Engineer: The target is the ubiquitin-like protein ISG15 from Diadema: MSSNKKHPPGGNRGNEPDRKRPVPIRINNAGRTTTVDVDLGTSQDQFLDIVSDHLDIARRQMYLTFESKPLSGMASLADAGIKENGTVHVNMRLRGG

The starting antibody Fv is: VH: QVQLVESGGGVVQPGRSLRLSCAASGFTFSTHKMHWVRQAPGKGLEWVAVMKLYRGKTDYVDSVKGRFTISRDNSKNTLYLQMNRLRAEDTAVYYCAREGKVYFDYDHFNYPDSVDVWGQGTTVTVSS VL: DIQMTQSPSSLSASVGDRVTITCRASQGIDDDLGWYQQKPGKAPKRLIYAADNLESGVPSRFSGSGSGTEFTLTISSVQPEDFVTYYCLQSFSFRITFGGGTKVEIK

The predicted pose of the binder on its target:
């Protein structure tokens, strides 16, 4: 199966125009911290793209954790319990994919 | 249905400008990286520029840096390429292209994918 | 930039032949390679993504293999509609690059 067109159940949740209020989220990569500004309604999948762009690290080379739990899928950052100034850790993916 | 439709091509003299547009439909435009790719007559494909997702980040092939500007307007689902100081070697069909995403049922990662959807192209001819 | 060396630049085949096209990357790119088909006057169409994943709707006679620096597109039994041009594309770098293309011609 190669199609990526499916949306998660639940329709238009969490990241819509009248709730766009970016907040700083701290990104820890190998002990170094930087900040991205992001709306907490952003999906965890989209957030990986944002961090990938910010750090110039290909998204396939890393995964993100918050409080030791991986961030993935279409649930929002708020659904993961992330709040303003929360710290997300970058973890480098094992070689070979 | 996912669709990309380019417009704005034409015949222009060297040193002039053109602005290309790419109207997107059938998908959530704001969540995909977008590219411009060109193909000179009888030649292969050449990547031109990318519009990334965070803070308007962009990148360009060296031969167009400083002359071309990629941009997007998410409210109009439209990608743009502003081409200034056009040269004869910019003559090509210009394609708008969407960078795909791959989702797996079990996966905690989305892998960046290669370009998965192309528009039909718009022709730019730069000649005196 | 990552250089993609695609070979051969052209080849001749008869209907039913097995066709093999290769791409070599100037550095490791893991499996971040796609294969595209382009018919004359048309936009490219993706056949294979992530080196060996067949795009939905693409005939099973197409397959991809490889990782790292060496990649192969195989057409197990070439059909009349397959006599067109093929490109590889690396997406490991944010600055994506294409191979030079392979024109598959009828013998």
């Amino acid at each position: 199966m190669s199609s990526n067109k499916k949306h998660p159940p639940g329709g238009n949740r969490g990241n819509e125009p009248d709730r766009k209020r970016p907040v700083p989220i701290r990104i820890n990569n190998a002990g170094r911290t930087t900040t991205v500004d992001v709306d907490l309604g952003t999906s965890q999948d989209q957030f990986l793209d944002i961090v990938s762009d910010h750090l110039d690290i290909a998204r396939r080379q890393m995964y993100l954790t918050f409080e030791s739990k991986p961030l993935s899928g279409m649930a929002s950052l708020a659904d993961a319990g992330i709040k303003e100034n929360g710290t997300v850790h970058v973890n480098m993916r094992l070689r070979g994919g | 249905q996912v669709q990309l439709v380019e417009s704005g091509g034409g015949v222009v003299q060297p040193g002039r400008s053109l602005r290309l547009s790419c109207a997107a439909s059938g998908f959530t435009f704001s969540t995909h990286k977008m590219h411009w790719v060109r193909q000179a007559p009888g030649k292969g494909l050449e990547w031109v520029a990318v519009m990334k997702l965070y803070r308007g980040k962009t990148d360009y092939v060296d031969s167009v840096k400083g002359r071309f500007t990629i941009s997007r307007d998410n409210s109009k689902n439209t990608l743009y390429l502003q081409m200034n100081r056009l040269r004869a070697e910019d003559t090509a069909v210009y394609y708008c292209a969407r960078e795909g995403k791959v989702y797996f049922d079990y996966d905690h990662f989305n892998y960046p994918d290669s370009v998965d959807v192309w528009g039909q192209g718009t022709t730019v001819t730069v000649s005196s | 930039d990552i250089q993609m060396t695609q070979s051969p630049s052209s080849l001749s085949a008869s209907v039913g032949d097995r066709v093999t096209i290769t791409c070599r990357a100037s550095q490791g790119i893991d499996d971040d390679l796609g294969w595209y088909q382009q018919k004359p006057g048309k936009a490219p169409k993706r056949l294979i993504y992530a080196a060996d994943n067949l795009e939905s709707g693409v005939p099973s006679r197409f397959s991809g293999s490889g990782s790292g620096t060496e990649f192969t597109l195989t057409i197990s039994s070439v059909q009349p509609e397959d006599f067109v041009t093929y490109y590889c594309l690396q997406s490991f770098s944010f600055r994506i690059t294409f191979g030079g293309g392979t024109k598959v011609e009828i013998k």

Where is the site?

Analyst: It centers on the target's helical region from Asp45 to Gln61, with neighboring strand and loop residues including Val36, Asp37, Arg93 and Arg95. Every structure and outcome here is predicted, and none rests on measurement. Numbering runs sequentially along each chain, and I mark antibody residues heavy-chain or light-chain.

Engineer: After heavy-chain Phe109→Ser + light-chain Asp32→Ser, does the antibody bind more or less avidly?

Analyst: More avidly, the prediction suggests. The start has no reliable pose, whereas now the heavy-chain serine hydrogen-bonds to the target's Gly73 backbone and the light-chain serine to Arg60. Either could be responsible. This becomes the reference.

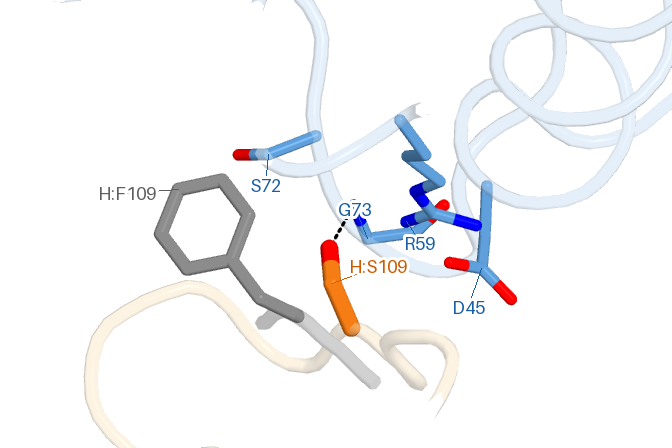
Heavy-chain Phe109→Ser near target Asp45, Arg59 and Gly73, with the old binder laid onto the new pose, the old side chain gray, the new orange and target residues blue. Each close-up shows one of several predicted models, with close polar atoms joined by dashes; the text counts only contacts that most of the models share.

Engineer: Quick check on heavy-chain Phe104→Gln + light-chain Ser93→Tyr: gain, loss, or wash?

Analyst: A predicted loss. Glutamine gives up a faint contact with target Arg60, and tyrosine only grazes Gln61. The pose shifts, gaining contacts with Asp49 but losing the hydrogen bonds to Gly73. The reference stands.

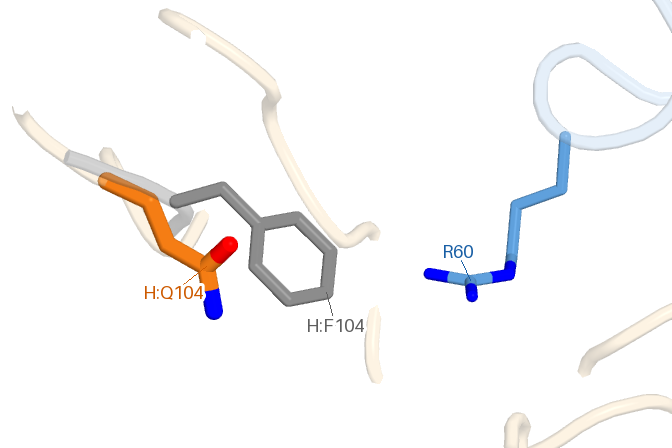
Heavy-chain Phe104→Gln beside target Arg60.

Engineer: Does light-chain Asp30→Tyr + Ser32→Tyr represent an improvement?

Analyst: No, a large predicted regression, with no dependable pose. The aspartate lay near target Arg95, and the serine hydrogen-bonded to Arg60. Two bulky rings may fit this basic patch poorly.

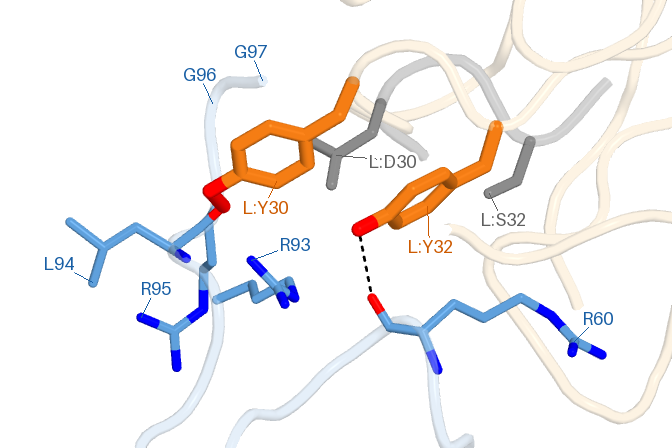
Light-chain Asp30→Tyr + Ser32→Tyr near target Arg60, Arg93 and Arg95.

Engineer: With light-chain Asp31→Asn + Phe94→Asp, is binding tighter or weaker?

Analyst: Much weaker in the model, and again the pose is uncertain. Asparagine lacks the charge for the salt bridge to target Arg60. Meanwhile, an acid replaces the ring that rested against Asp56, plausibly causing repulsion.

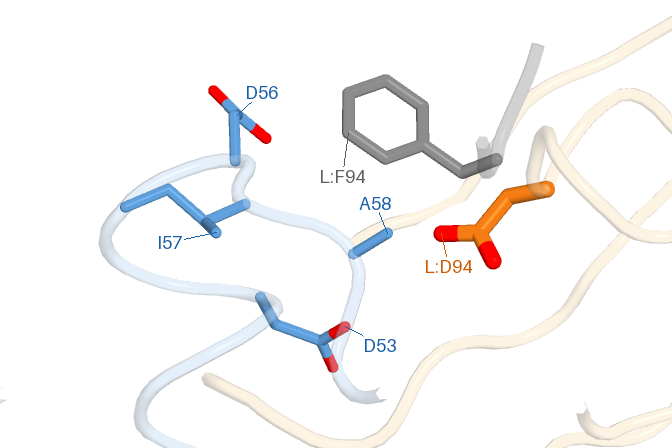
Light-chain Phe94→Asp near target Asp53, Asp56 and Ala58.

Engineer: Gain, loss, or wash for heavy-chain Tyr111→Ala + Pro112→Phe?

Analyst: A computed gain, and the new reference. Tyrosine lay against target Arg59 and Arg60, which alanine merely brushes. Phenylalanine covers Arg60, replacing proline's Arg59 packing and backbone bond to Arg60. The pose shifts and several loop hydrogen bonds go, but heavy-chain Leu53 now packs against target Asp49, and heavy-chain Lys101 forms a salt bridge with it. Moving the ring along the loop may allow better seating.

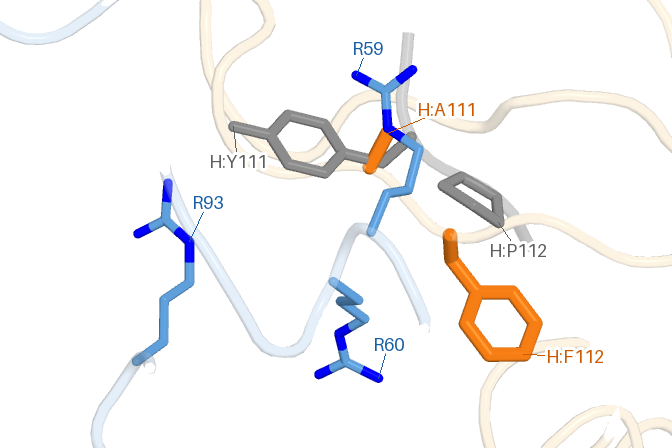
Heavy-chain Tyr111→Ala + Pro112→Phe near target Arg59, Arg60 and Arg93.

Engineer: Is heavy-chain Leu53→Ala + Asn110→Gln an improvement?

Analyst: No, a steep predicted decline. Alanine keeps the backbone bond to target Asp53 but loses leucine's packing against Asp49. Glutamine drops asparagine's light contacts with Arg60 and Arg93. The missing leucine bulk seems the likelier cause, though the pair cannot be separated.

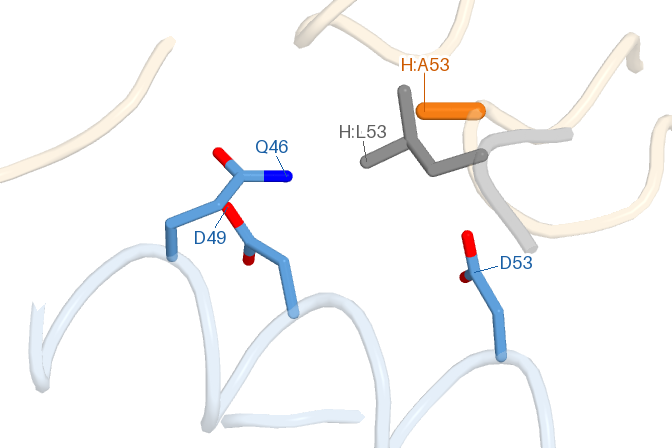
Heavy-chain Leu53→Ala near target Gln46, Asp49 and Asp53.

Engineer: After heavy-chain Lys57→Val + Asn110→Val, is binding more or less avid?

Analyst: Less avid, by prediction. Losing lysine removes a salt bridge to target Asp56 and a hydrogen bond to the Asp53 backbone. In the shifted pose, heavy-chain Val110 packs against Arg60 and Arg93, and heavy-chain Asp113 pairs with Arg59, apparently without compensating.

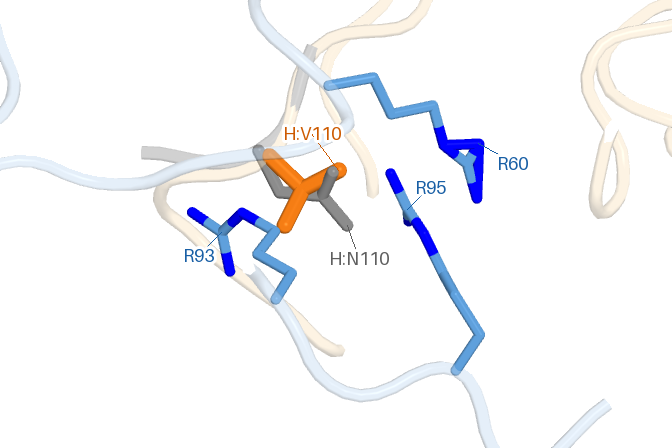
Heavy-chain Asn110→Val near target Arg60, Arg93 and Arg95.

Engineer: Heavy-chain Phe104→Leu + light-chain Asp30→Gly: gain, loss, or wash?

Analyst: A predicted wash, so the reference stays. Leucine loses the ring's packing on target Arg60, while glycine swaps a marginal contact with Gln61 for one with Gly97. Neither original side chain looks essential in this pose.

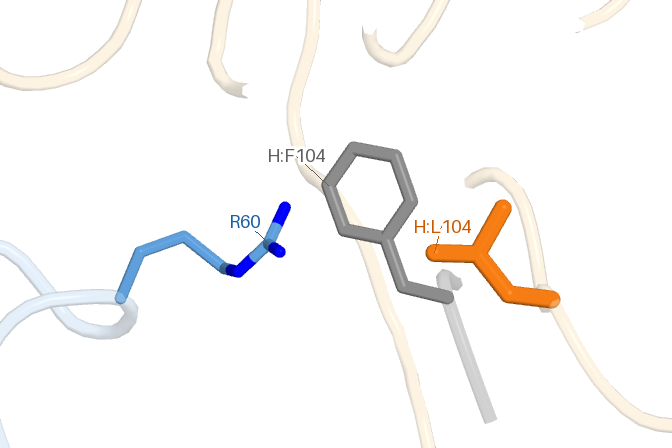
Heavy-chain Phe104→Leu beside target Arg60.

Engineer: Does heavy-chain Lys33→Thr + Leu53→Tyr improve binding?

Analyst: No, the model shows a major regression and settles on no convincing pose. Threonine cannot replace lysine's salt bridge to target Asp53, and tyrosine may be too large for leucine's place against Asp49.

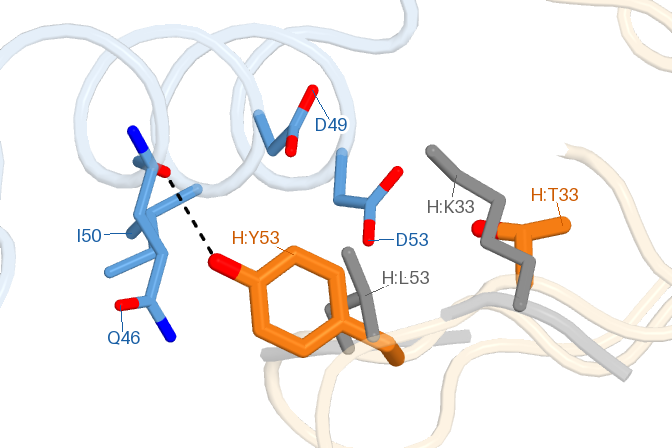
Heavy-chain Lys33→Thr + Leu53→Tyr near target Asp49, Ile50 and Asp53.

Engineer: Does heavy-chain Leu53→Met + Tyr54→Met make binding stronger or weaker?

Analyst: Weaker, as modelled. The first methionine preserves leucine's contacts, so suspicion falls on the second. Tyrosine packed against target Val36, Ile50 and His54 and hydrogen-bonded to Asp37 and Asp53. Its flexible replacement only packs against Asp53 and His54, and heavy-chain Arg55 loses its salt bridge to Asp37.

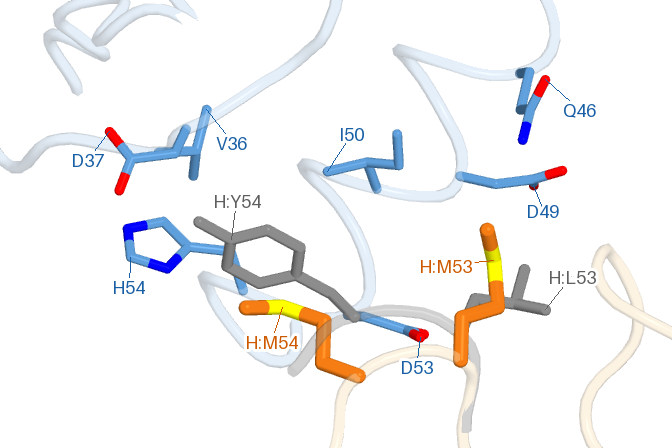
Heavy-chain Leu53→Met + Tyr54→Met near target Val36, Asp37, Ile50 and His54.

Engineer: Gain, loss, or wash with heavy-chain Lys57→Val + Tyr103→His?

Analyst: A large predicted loss. Valine again forfeits lysine's bonds to target Asp53 and Asp56, and the pose moves. Histidine keeps tyrosine's hydrogen bond to Asp45 but loses its packing, hinting that the larger ring contributes too.

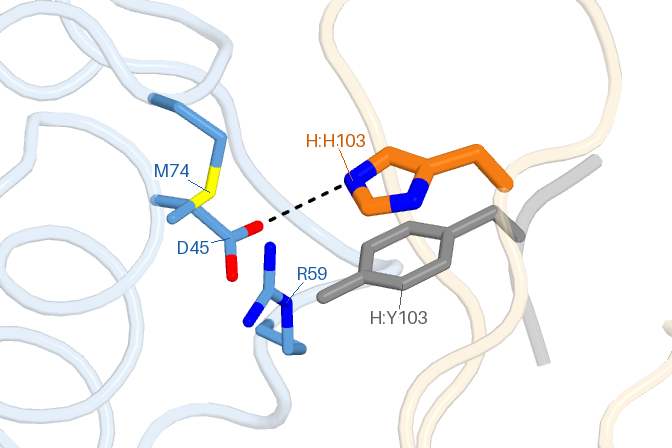
Heavy-chain Tyr103→His near target Asp45, Arg59 and Met74.

Engineer: Is light-chain Asp31→Thr + Phe94→Ile an improvement?

Analyst: No, a predicted regression. The salt bridge to target Arg60 becomes a neutral hydrogen bond, while isoleucine keeps the Asp56 contact and adds Ala58. The shifted pose gains hydrogen bonds to Arg59 and Arg60 but breaks heavy-chain Lys101's bridge to Asp49. The lost charge pairs probably outweigh the additions.

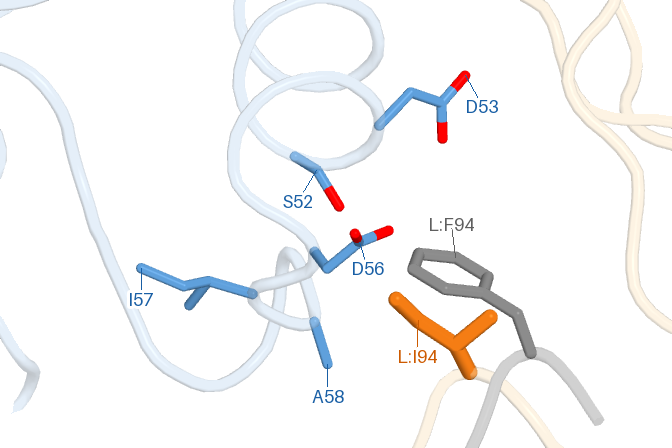
Light-chain Phe94→Ile near target Ser52, Asp56 and Ala58.

Engineer: After heavy-chain Lys33→Arg + Asp105→Pro, is binding more or less avid?

Analyst: Far more avid in the prediction, making this the reference. Lysine bridged only to target Asp53. Arginine's broad, charged tip spans Asp49 and Asp53 and also bonds to the Asp49 backbone. Neither aspartate nor proline makes steady contact, but proline may stiffen its loop, where heavy-chain Asp107 now pairs with Arg93 and heavy-chain Asn110 bonds to Arg60. Both changes could contribute. The gain comes despite heavy-chain Lys57 losing its bridge to Asp56.

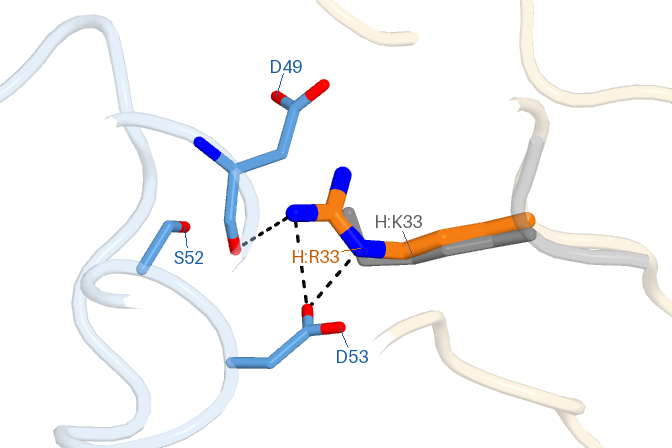
Heavy-chain Lys33→Arg near target Asp49, Ser52 and Asp53.

Engineer: Heavy-chain Arg33→Tyr + light-chain Ser93→Gly: gain, loss, or wash?

Analyst: A computed loss. Tyrosine packs against target Asp49 and Asp53 and hydrogen-bonds to the latter, but both salt bridges vanish, which is the likely cost. Neither serine nor glycine holds a contact, and small gains elsewhere come with lost heavy-chain contacts to Arg60.

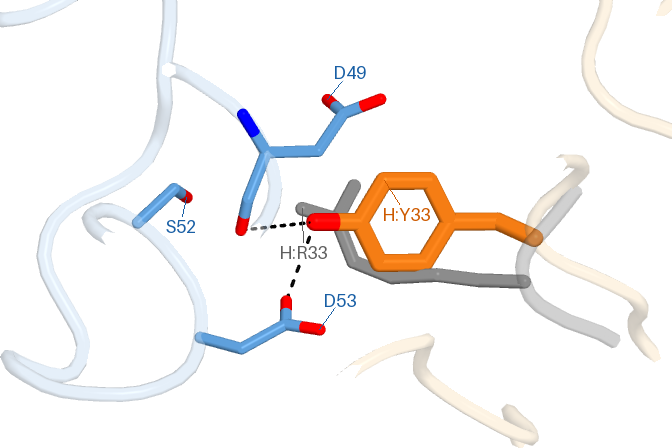
Heavy-chain Arg33→Tyr near target Asp49, Ser52 and Asp53.

Engineer: Does heavy-chain Tyr54→Glu + Phe104→Tyr represent an improvement?

Analyst: No, a severe predicted regression. Glutamate hydrogen-bonds to target His54 but loses Val36 and Asp37, and brings negative charge to an already acidic area. The new tyrosine trades packing on Arg60 for a hydrogen bond, while heavy-chain Asn110 loses its hold on Arg60 and Arg93.

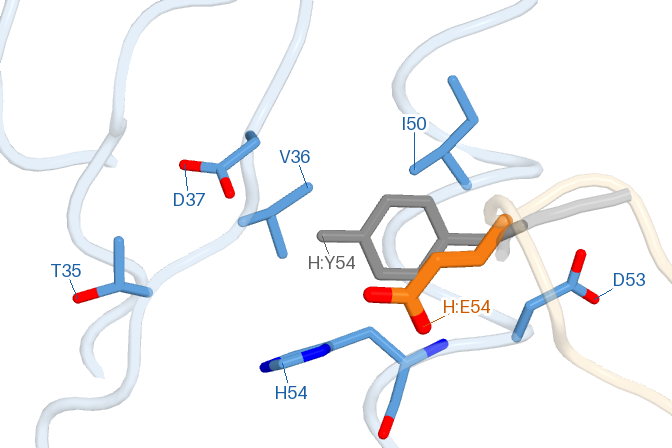
Heavy-chain Tyr54→Glu near target Val36, Asp37, Ile50 and His54.

Engineer: Which design comes out best overall?

Analyst: The reference from the step that introduced heavy-chain Arg33 and Pro105. It also carries heavy-chain Ser109, Ala111 and Phe112 and light-chain Ser32. It has a confident modelled interface and is predicted to bind far better than the start: VH: QVQLVESGGGVVQPGRSLRLSCAASGFTFSTHRMHWVRQAPGKGLEWVAVMKLYRGKTDYVDSVKGRFTISRDNSKNTLYLQMNRLRAEDTAVYYCAREGKVYFPYDHSNAFDSVDVWGQGTTVTVSS VL: DIQMTQSPSSLSASVGDRVTITCRASQGIDDSLGWYQQKPGKAPKRLIYAADNLESGVPSRFSGSGSGTEFTLTISSVQPEDFVTYYCLQSFSFRITFGGGTKVEIK

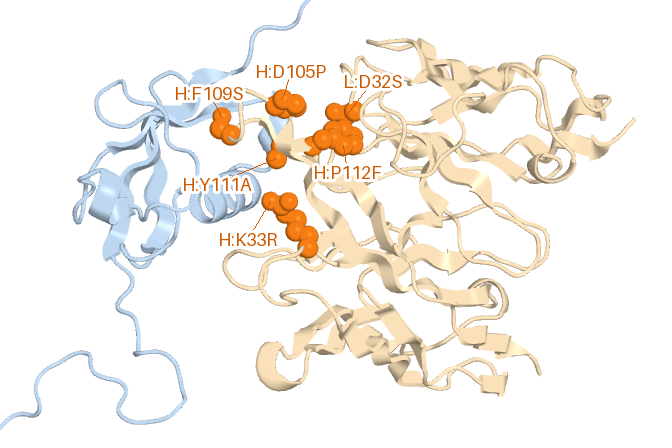
The final complex, with the target pale blue, the binder pale orange and side chains that differ from the start as orange spheres.

Engineer: What does this target want from a binder?

Analyst: The changes came in pairs, so individual roles are inferences. The predictions favor positive charge facing the target's acidic patch: heavy-chain Arg33 across Asp49 and Asp53, supported by heavy-chain Lys101, Lys52 and Arg55. They favor acids facing its arginines, notably light-chain Asp31 at Arg60 and heavy-chain Asp107 at Arg93.

Rings supply much of the packing: heavy-chain Tyr54 against Val36, Ile50 and His54, heavy-chain Tyr103 against Asp45, heavy-chain Phe112 against Arg60, and light-chain Phe94 against Asp56. Heavy-chain position 53 seems to suit a medium hydrophobic side chain, and heavy-chain Lys57 looks worth keeping.

The predictions argue against placing acids beside the target's aspartates, crowding light-chain positions 30 and 32 with rings, and trading the central salt bridges for neutral contacts.